# Designing a nanobody against a Mucilaginibacter antibiotic biosynthesis monooxygenase

Target monooxygenase: MSISVVASLECRRDAGNVLSAELRKLVIASQKEDGCINCQVYQSQDQPSHFFIEEEWADDAMLKKHRQTRHYKYFTHILPALLNHPADVKVHKRLN

Starting nanobody: EVQLVESGGGLVQAGGSLRLSCVASGITSDDYFLAWYRQPPGNERDWVATIDDVGTLYADSVKGRFTVSRDNAKNTLYLQMNSLEPEDTATYYCWDELNNIWGQGTLVTVSS

This is the structural model for those sequences.
């Protein structure tokens, strides 16, 4: 069964443009990976500092491989400097 | 199974130094995403420093004064804090991003 990953991010004041640009880079690179079923990023219309990542990976092995890529490691390296607090990341199994 | 234990906190005068340690258990040699955060009294946790496969990164407020390092043989993360200021007073936590696990924290108090 596929694995869903949902992440909630709250950027620091004045970091929204940088985070948006880095999220777009992450999505483009992630969508090229084997096992990526879906990868989308969103910015809240009501709270522009809030961002949401939605991913679906074919299985746990593909998610693990994703987390070893250079684009994933680079993104997670820079992310703390952009956030008010640690990202809220949750992994789910799809039930249907 | 990952557990993180911070130590090395205490009371120090402004201008002084401390070295904090975070001992990790249940982490393999491939687990490299460890970071230091701090929580000043009455405030939220703020990022301090990261050490990972890419390198090191520091918050602007500590750059040049703090140094993060890791001893993989001991599964220990270090934070060397020099030129401490009263604004550095906080509970310092280590964080394992991969497992989303926090240590219990170690209190640093910097007096003027």
């Amino acid at each position: 069964m596929s694995i869903s990953v949902v992440a909630s991010l709250e950027c620091r004041r004045d970091a929204g443009n940088v985070l948006s640009a880095e999220l777009r880079k992450l999505v483009i690179a992630s969508q090229k990976e084997d096992g990526c079923i879906n990868c989308q990023v969103y910015q809240s219309q009501d709270q522009p500092s809030h961002f949401f990542i939605e991913e679906e990976w074919a299985d746990d092995a593909m998610l693990k491989k994703h987390r070893q890529t250079r684009h994933y490691k680079y993104f997670t390296h820079i992310l703390p400097a952009l956030l008010n607090h640690p990202a809220d990341v949750k992994v789910h199994k799809r039930l249907n | 199974e990952v557990q993180l234990v911070e130590s090395g906190g205490g009371l120090v005068q402004a201008g002084g130094s401390l070295r904090l340690s975070c001992v990790a258990s249940g982490i393999t040699s491939d687990d490299y995403f460890l970071a230091w955060y701090r929580q000043p009294p009455g405030n939220e946790r703020d990022w301090v420093a990261t050490i990972d496969d890419v390198g090191t990164l520091y918050a602007d407020s500590v750059k040049g004064r703090f140094t993060v390092s890791r001893d993989n043989a001991k599964n220990t993360l270090y934070l060397q804090m020099n030129s401490l200021e009263p604004e550095d007073t906080a509970t310092y936590y280590c964080w394992d991003e991969l497992n989303n696990i926090w240590g219990q924290g170690t209190l640093v108090t910097v007096s003027s």

The site centers on a helical stretch of the target carrying K73, T76, H77, P80 and A81, and continues into the loop around P86. The nanobody's CDR loops face the helix, while its framework residues Y37, W47 and W102 cover the prolines. Each chain is numbered sequentially, without an antibody numbering scheme.

All structures and binding effects here are computed, not measured. Each candidate is built from the best design so far, the working design, and compared with it. Replacements are always in the nanobody.

## V54S

In CDR2, V54 rests against target K73 and H77. What does serine do here?

It is predicted to weaken binding greatly, and no reliable complex emerges. The likely cost is valine's nonpolar contact, so V54 stays.

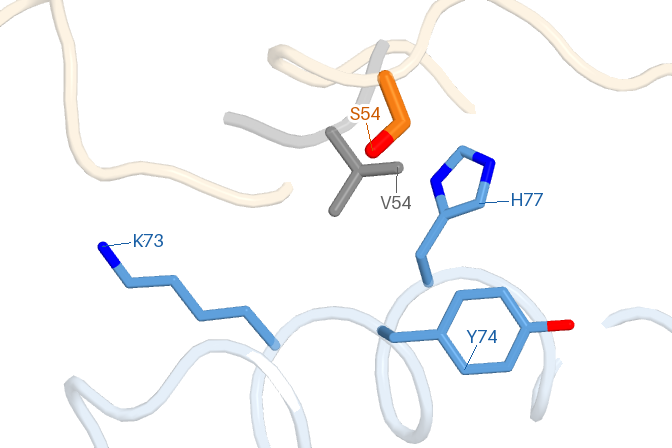
V54S beside target K73, Y74 and H77, with the old side chain gray, the new one orange and target residues blue. Dashes in these pictures mark polar contacts in a single prediction; the discussion ignores those that don't recur across predictions.

## L98Y

L98 in CDR3 only grazes target R67. How does tyrosine compare?

Predicted binding is about the same. The ring settles against R67, apparently to little benefit, and leucine remains.

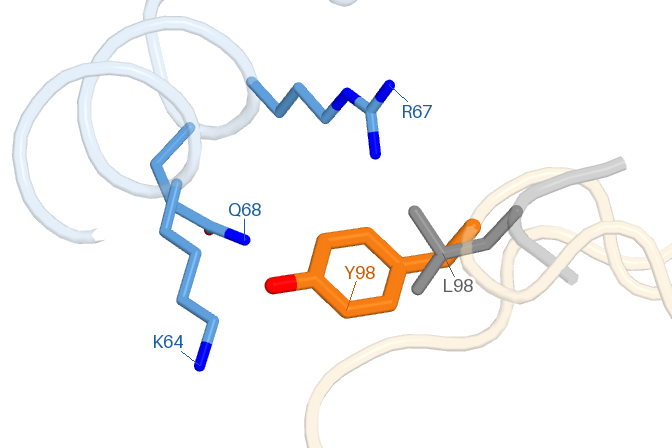
L98Y with target K64, R67 and Q68.

## D52V

D52 in CDR2 lies against target H77 and hydrogen-bonds to it. What follows from valine?

Binding is predicted to weaken sharply, with no dependable placement of the nanobody. Valine's side chain cannot hydrogen-bond, a plausible cause. D52 stays.

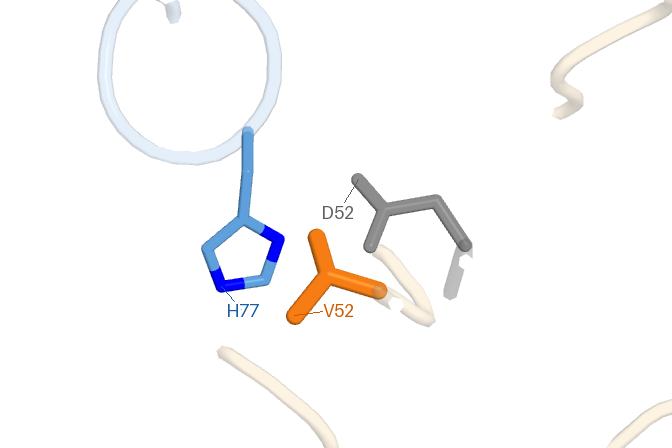
D52V overlaid on the earlier design's pose, with target H77.

## L57N

L57, also in CDR2, leans on target H77. Does asparagine matter here?

Predicted binding hardly moves, and leucine is retained. Contact with H77 fades, perhaps offset by nanobody D31 gaining a hydrogen bond to target Q68 and a salt bridge to K73.

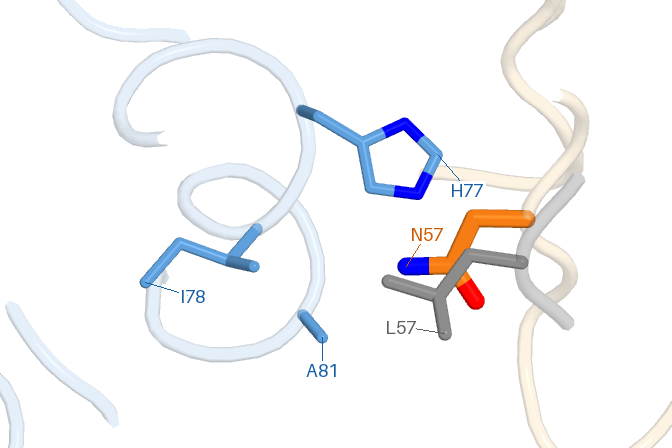
L57N with target H77, I78 and A81.

## F33R

F33 in CDR1 sits against target K73 and T76. What happens with arginine?

The replacement is predicted to strengthen binding and enters the working design. R33 keeps the T76 contact, while nanobody E97 loses its own. Target K73 gains a salt bridge with nanobody D31 and closer contact with D53, which may explain the benefit.

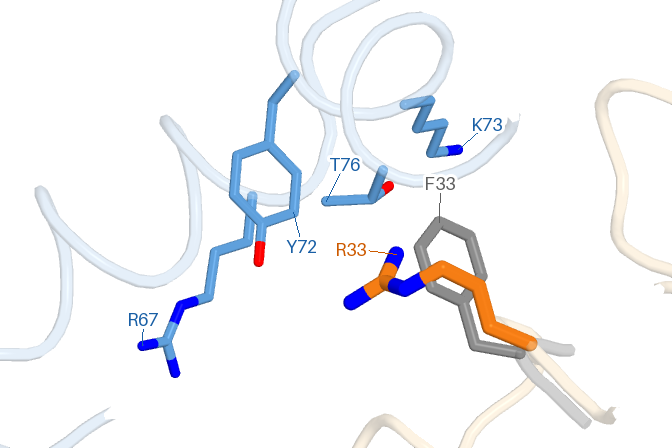
F33R with target R67, Y72, K73 and T76.

## T50S, D52L and W95V

T50 skims target H77 and P80, D52 hydrogen-bonds to H77, and W95 in CDR3 covers target P86. How do serine, leucine and valine fare together?

They are predicted to weaken binding greatly and are dropped. No trustworthy complex forms. Losing the hydrogen bond or the ring against proline could be responsible, but the effects cannot be separated.

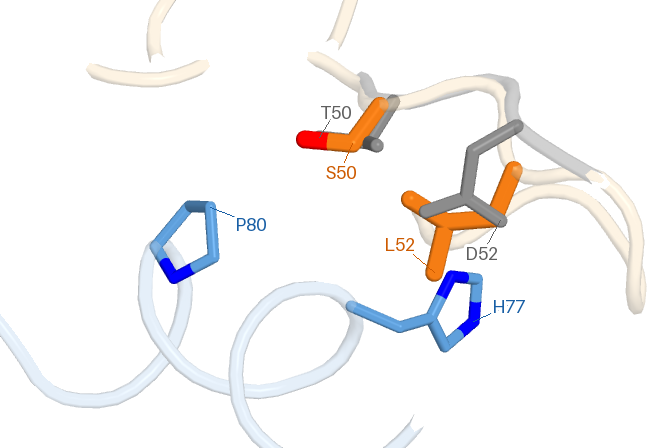
D52L and T50S overlaid on the earlier design's pose, with target H77 and P80.

## D52Y, V54I and G55R

D52 bonds to target H77, V54 contacts K73 and H77, and G55 brushes H77. What if all three grow larger?

Predicted binding weakens severely, leaving no credible pose, and the working design stands. Crowding around H77 is possible, though no single replacement can be blamed.

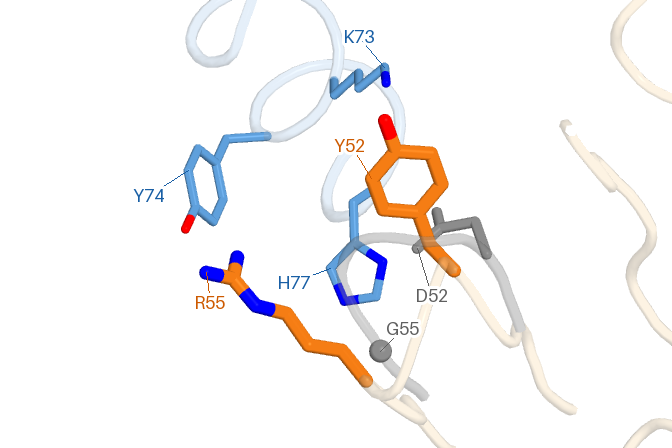
D52Y and G55R overlaid on the earlier design's pose, with target K73, Y74 and H77.

## V54P

What does proline do in place of V54, against target K73 and H77?

It is predicted to weaken binding greatly, and the nanobody's placement becomes uncertain. Although nonpolar, proline restricts the backbone. Together with serine's result, this suggests valine's shape matters as well as its hydrophobicity. V54 stays.

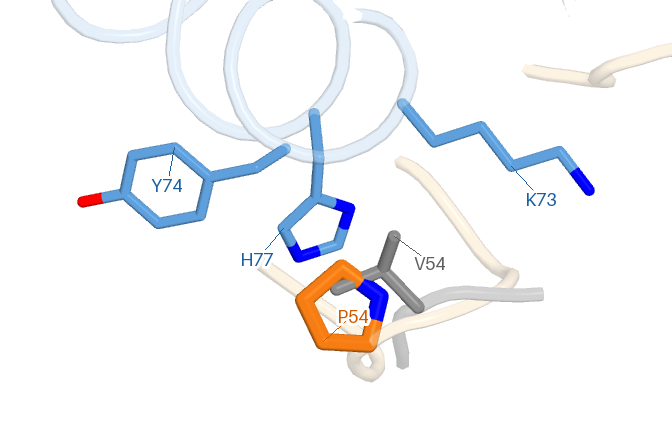
V54P with target K73, Y74 and H77.

## D52S

D52 both presses on target H77 and hydrogen-bonds to it. How does serine compare?

This candidate is predicted to weaken binding and is set aside. Serine keeps the hydrogen bond but loses the packing and charge, which may explain a real but smaller penalty than valine's.

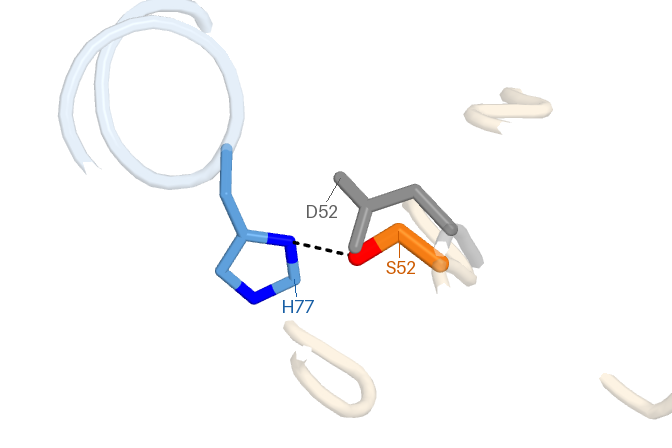
D52S with target H77.

## E97L

E97 in CDR3 now scarcely reaches target T76. What does leucine change?

Predicted binding stays level, so E97 remains. Leucine meets T76, nanobody R33 contacts target K73, and nanobody E44 hydrogen-bonds to target H85. Added contacts evidently need not bring a gain.

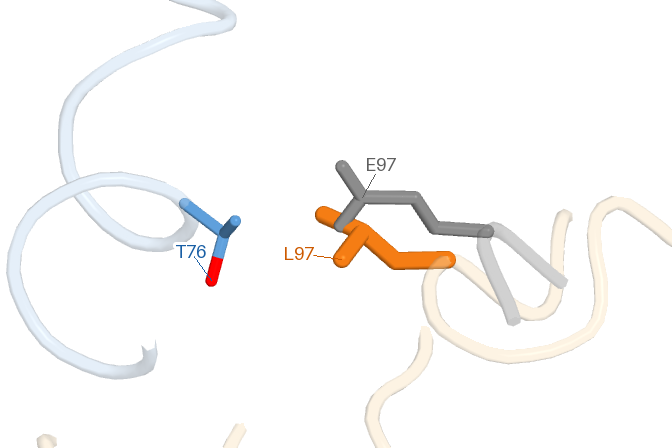
E97L with target T76.

## N100R

N100 in CDR3 has no lasting contact with the target. What comes of arginine?

Binding is predicted to strengthen greatly, and R100 joins the working design. It hydrogen-bonds to the backbone of target A87 and lies against V89. Its long reach probably adds an anchor that outweighs the lost salt bridge between nanobody D31 and target K73.

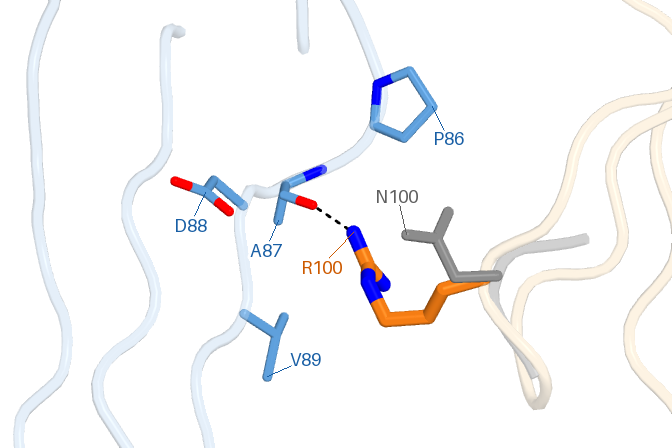
N100R with target P86, A87, D88 and V89.

## D31K

D31 in CDR1 now hydrogen-bonds to target Q68. What does reversing its charge do?

Lysine is predicted to weaken binding, so D31 stays. K31 touches Q68 without the hydrogen bond, and nearby target K73 may repel it.

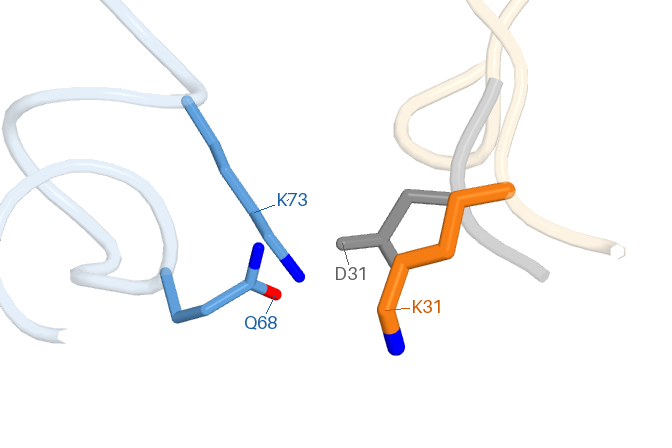
D31K with target Q68 and K73.

## G55P

G55 in CDR2 makes only glancing contact with target H77. How does proline fare?

The prediction is much weaker binding, with no well-defined complex. The loop may need a backbone shape that glycine adopts easily. G55 is kept.

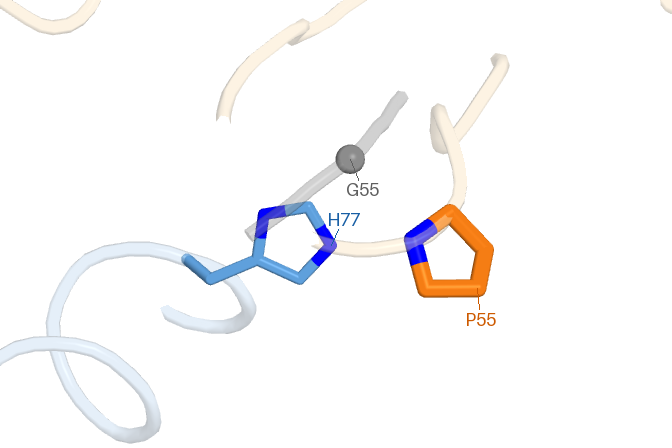
G55P with target H77.

## D52A

What happens when D52, the hydrogen-bond partner of target H77, becomes alanine?

Predicted binding weakens greatly, and the candidate is discarded. Alanine hardly reaches H77. The milder loss with similarly small serine points to the hydrogen bond as the important feature.

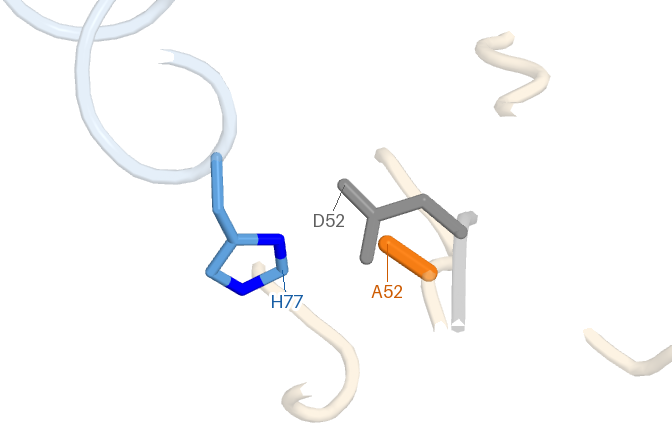
D52A with target H77.

## R33W, T56K and E97V

R33 now hydrogen-bonds to target T76 and the K73 backbone, while T56 and E97 lightly touch target H77 and P86, respectively. What do tryptophan, lysine and valine bring?

Together they are predicted to weaken binding, and none is kept. W33 spreads over target K73, T76 and H77, while K56 grazes H77 and V97 grazes T76. The lost hydrogen bonds may matter, but this candidate does not isolate them.

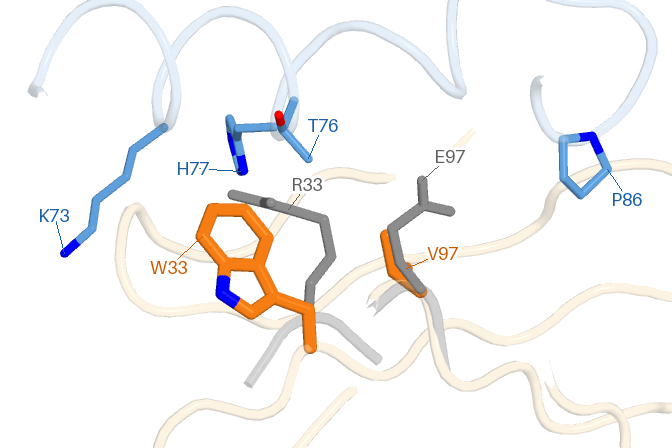
R33W and E97V with target K73, T76, H77 and P86.

## D53E

D53 in CDR2 forms a salt bridge with target K73. What does a longer acid do?

Predicted binding is essentially unchanged, and D53 remains. Glutamate keeps the bridge, probably because the flexible lysine accommodates either length.

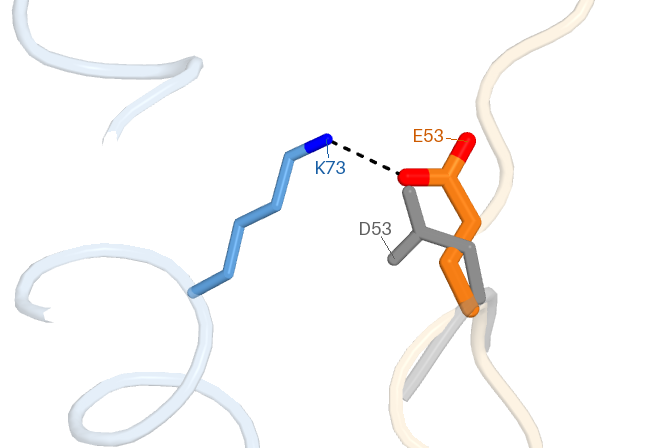
D53E with target K73.

## R33N, D52S and Y58A

R33 hydrogen-bonds to target T76 and the K73 backbone, D52 bonds to target H77, and Y58 in CDR2 has no persistent target contact. What if all three shrink?

The combination is predicted to strengthen binding and becomes the working design. N33 hydrogen-bonds to the T76 backbone, S52 keeps the H77 bond, and A58 stays off the target. Nanobody D31 regains its K73 salt bridge, while L57 loses its packing against H77. Since D52S alone was unfavorable earlier, its surroundings probably matter, but no single replacement can take the credit.

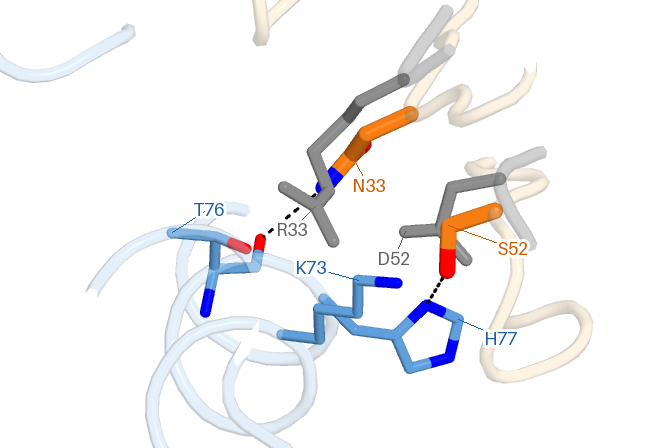
R33N and D52S with target K73, T76 and H77.

## G55D

G55 sits at the fringe of target H77. What is the effect of aspartate?

It is predicted to weaken binding greatly, so glycine stays. D55 still only brushes H77, while nanobody S52 trades its H77 hydrogen bond for simple contact. Nanobody D31 loses its bond to target Q68, and V54 its contact with K73. As with proline, replacing glycine may distort the loop.

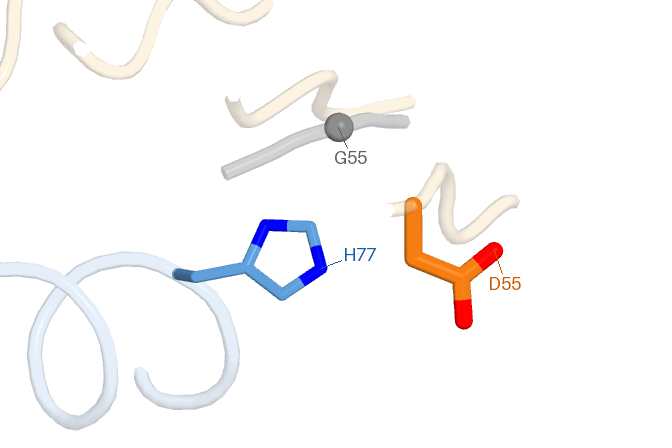
G55D with target H77.

## The final design and what the target wants

The best design overall carries F33N, D52S, Y58A and N100R, and is predicted to bind far more strongly than the start, in a confidently modelled complex.

Final nanobody: EVQLVESGGGLVQAGGSLRLSCVASGITSDDYNLAWYRQPPGNERDWVATISDVGTLAADSVKGRFTVSRDNAKNTLYLQMNSLEPEDTATYYCWDELNRIWGQGTLVTVSS

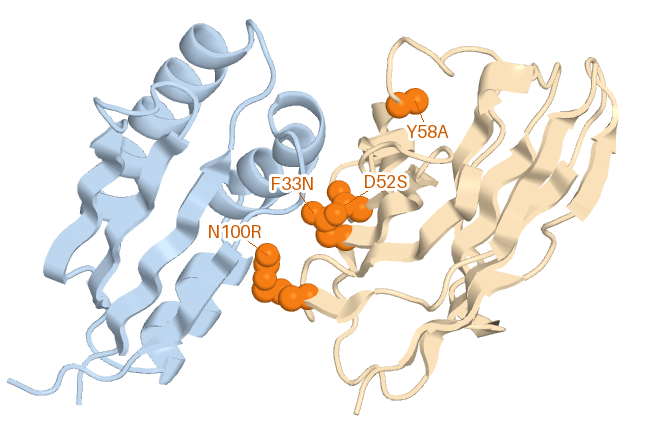
The whole final complex, with the target pale blue, the nanobody pale orange and side chains that differ from the start as orange spheres.

The predictions favor a closely fitted CDR2 around target H77: a hydrogen-bonding side chain at 52, valine at 54 and glycine at 55. Aspartate does better than serine at 52 in the direct comparison, although serine serves in the final combination.

They also favor acids at nanobody positions 31 and 53 facing target K73, and a polar residue at 33 beside target T76. Arginine at 100, reaching target A87 and V89, gives the largest predicted gain from one replacement. In the final model, nanobody Y37, W95 and W102 surround target P86, W47 covers target P80 and A81, and D46 pairs with target R12, though none of these was varied alone.

The predictions argue against nonpolar residues at 52, serine or proline at 54, replacing G55, and lysine at 31. Extra packing from positions 97 and 98 brings no clear predicted benefit.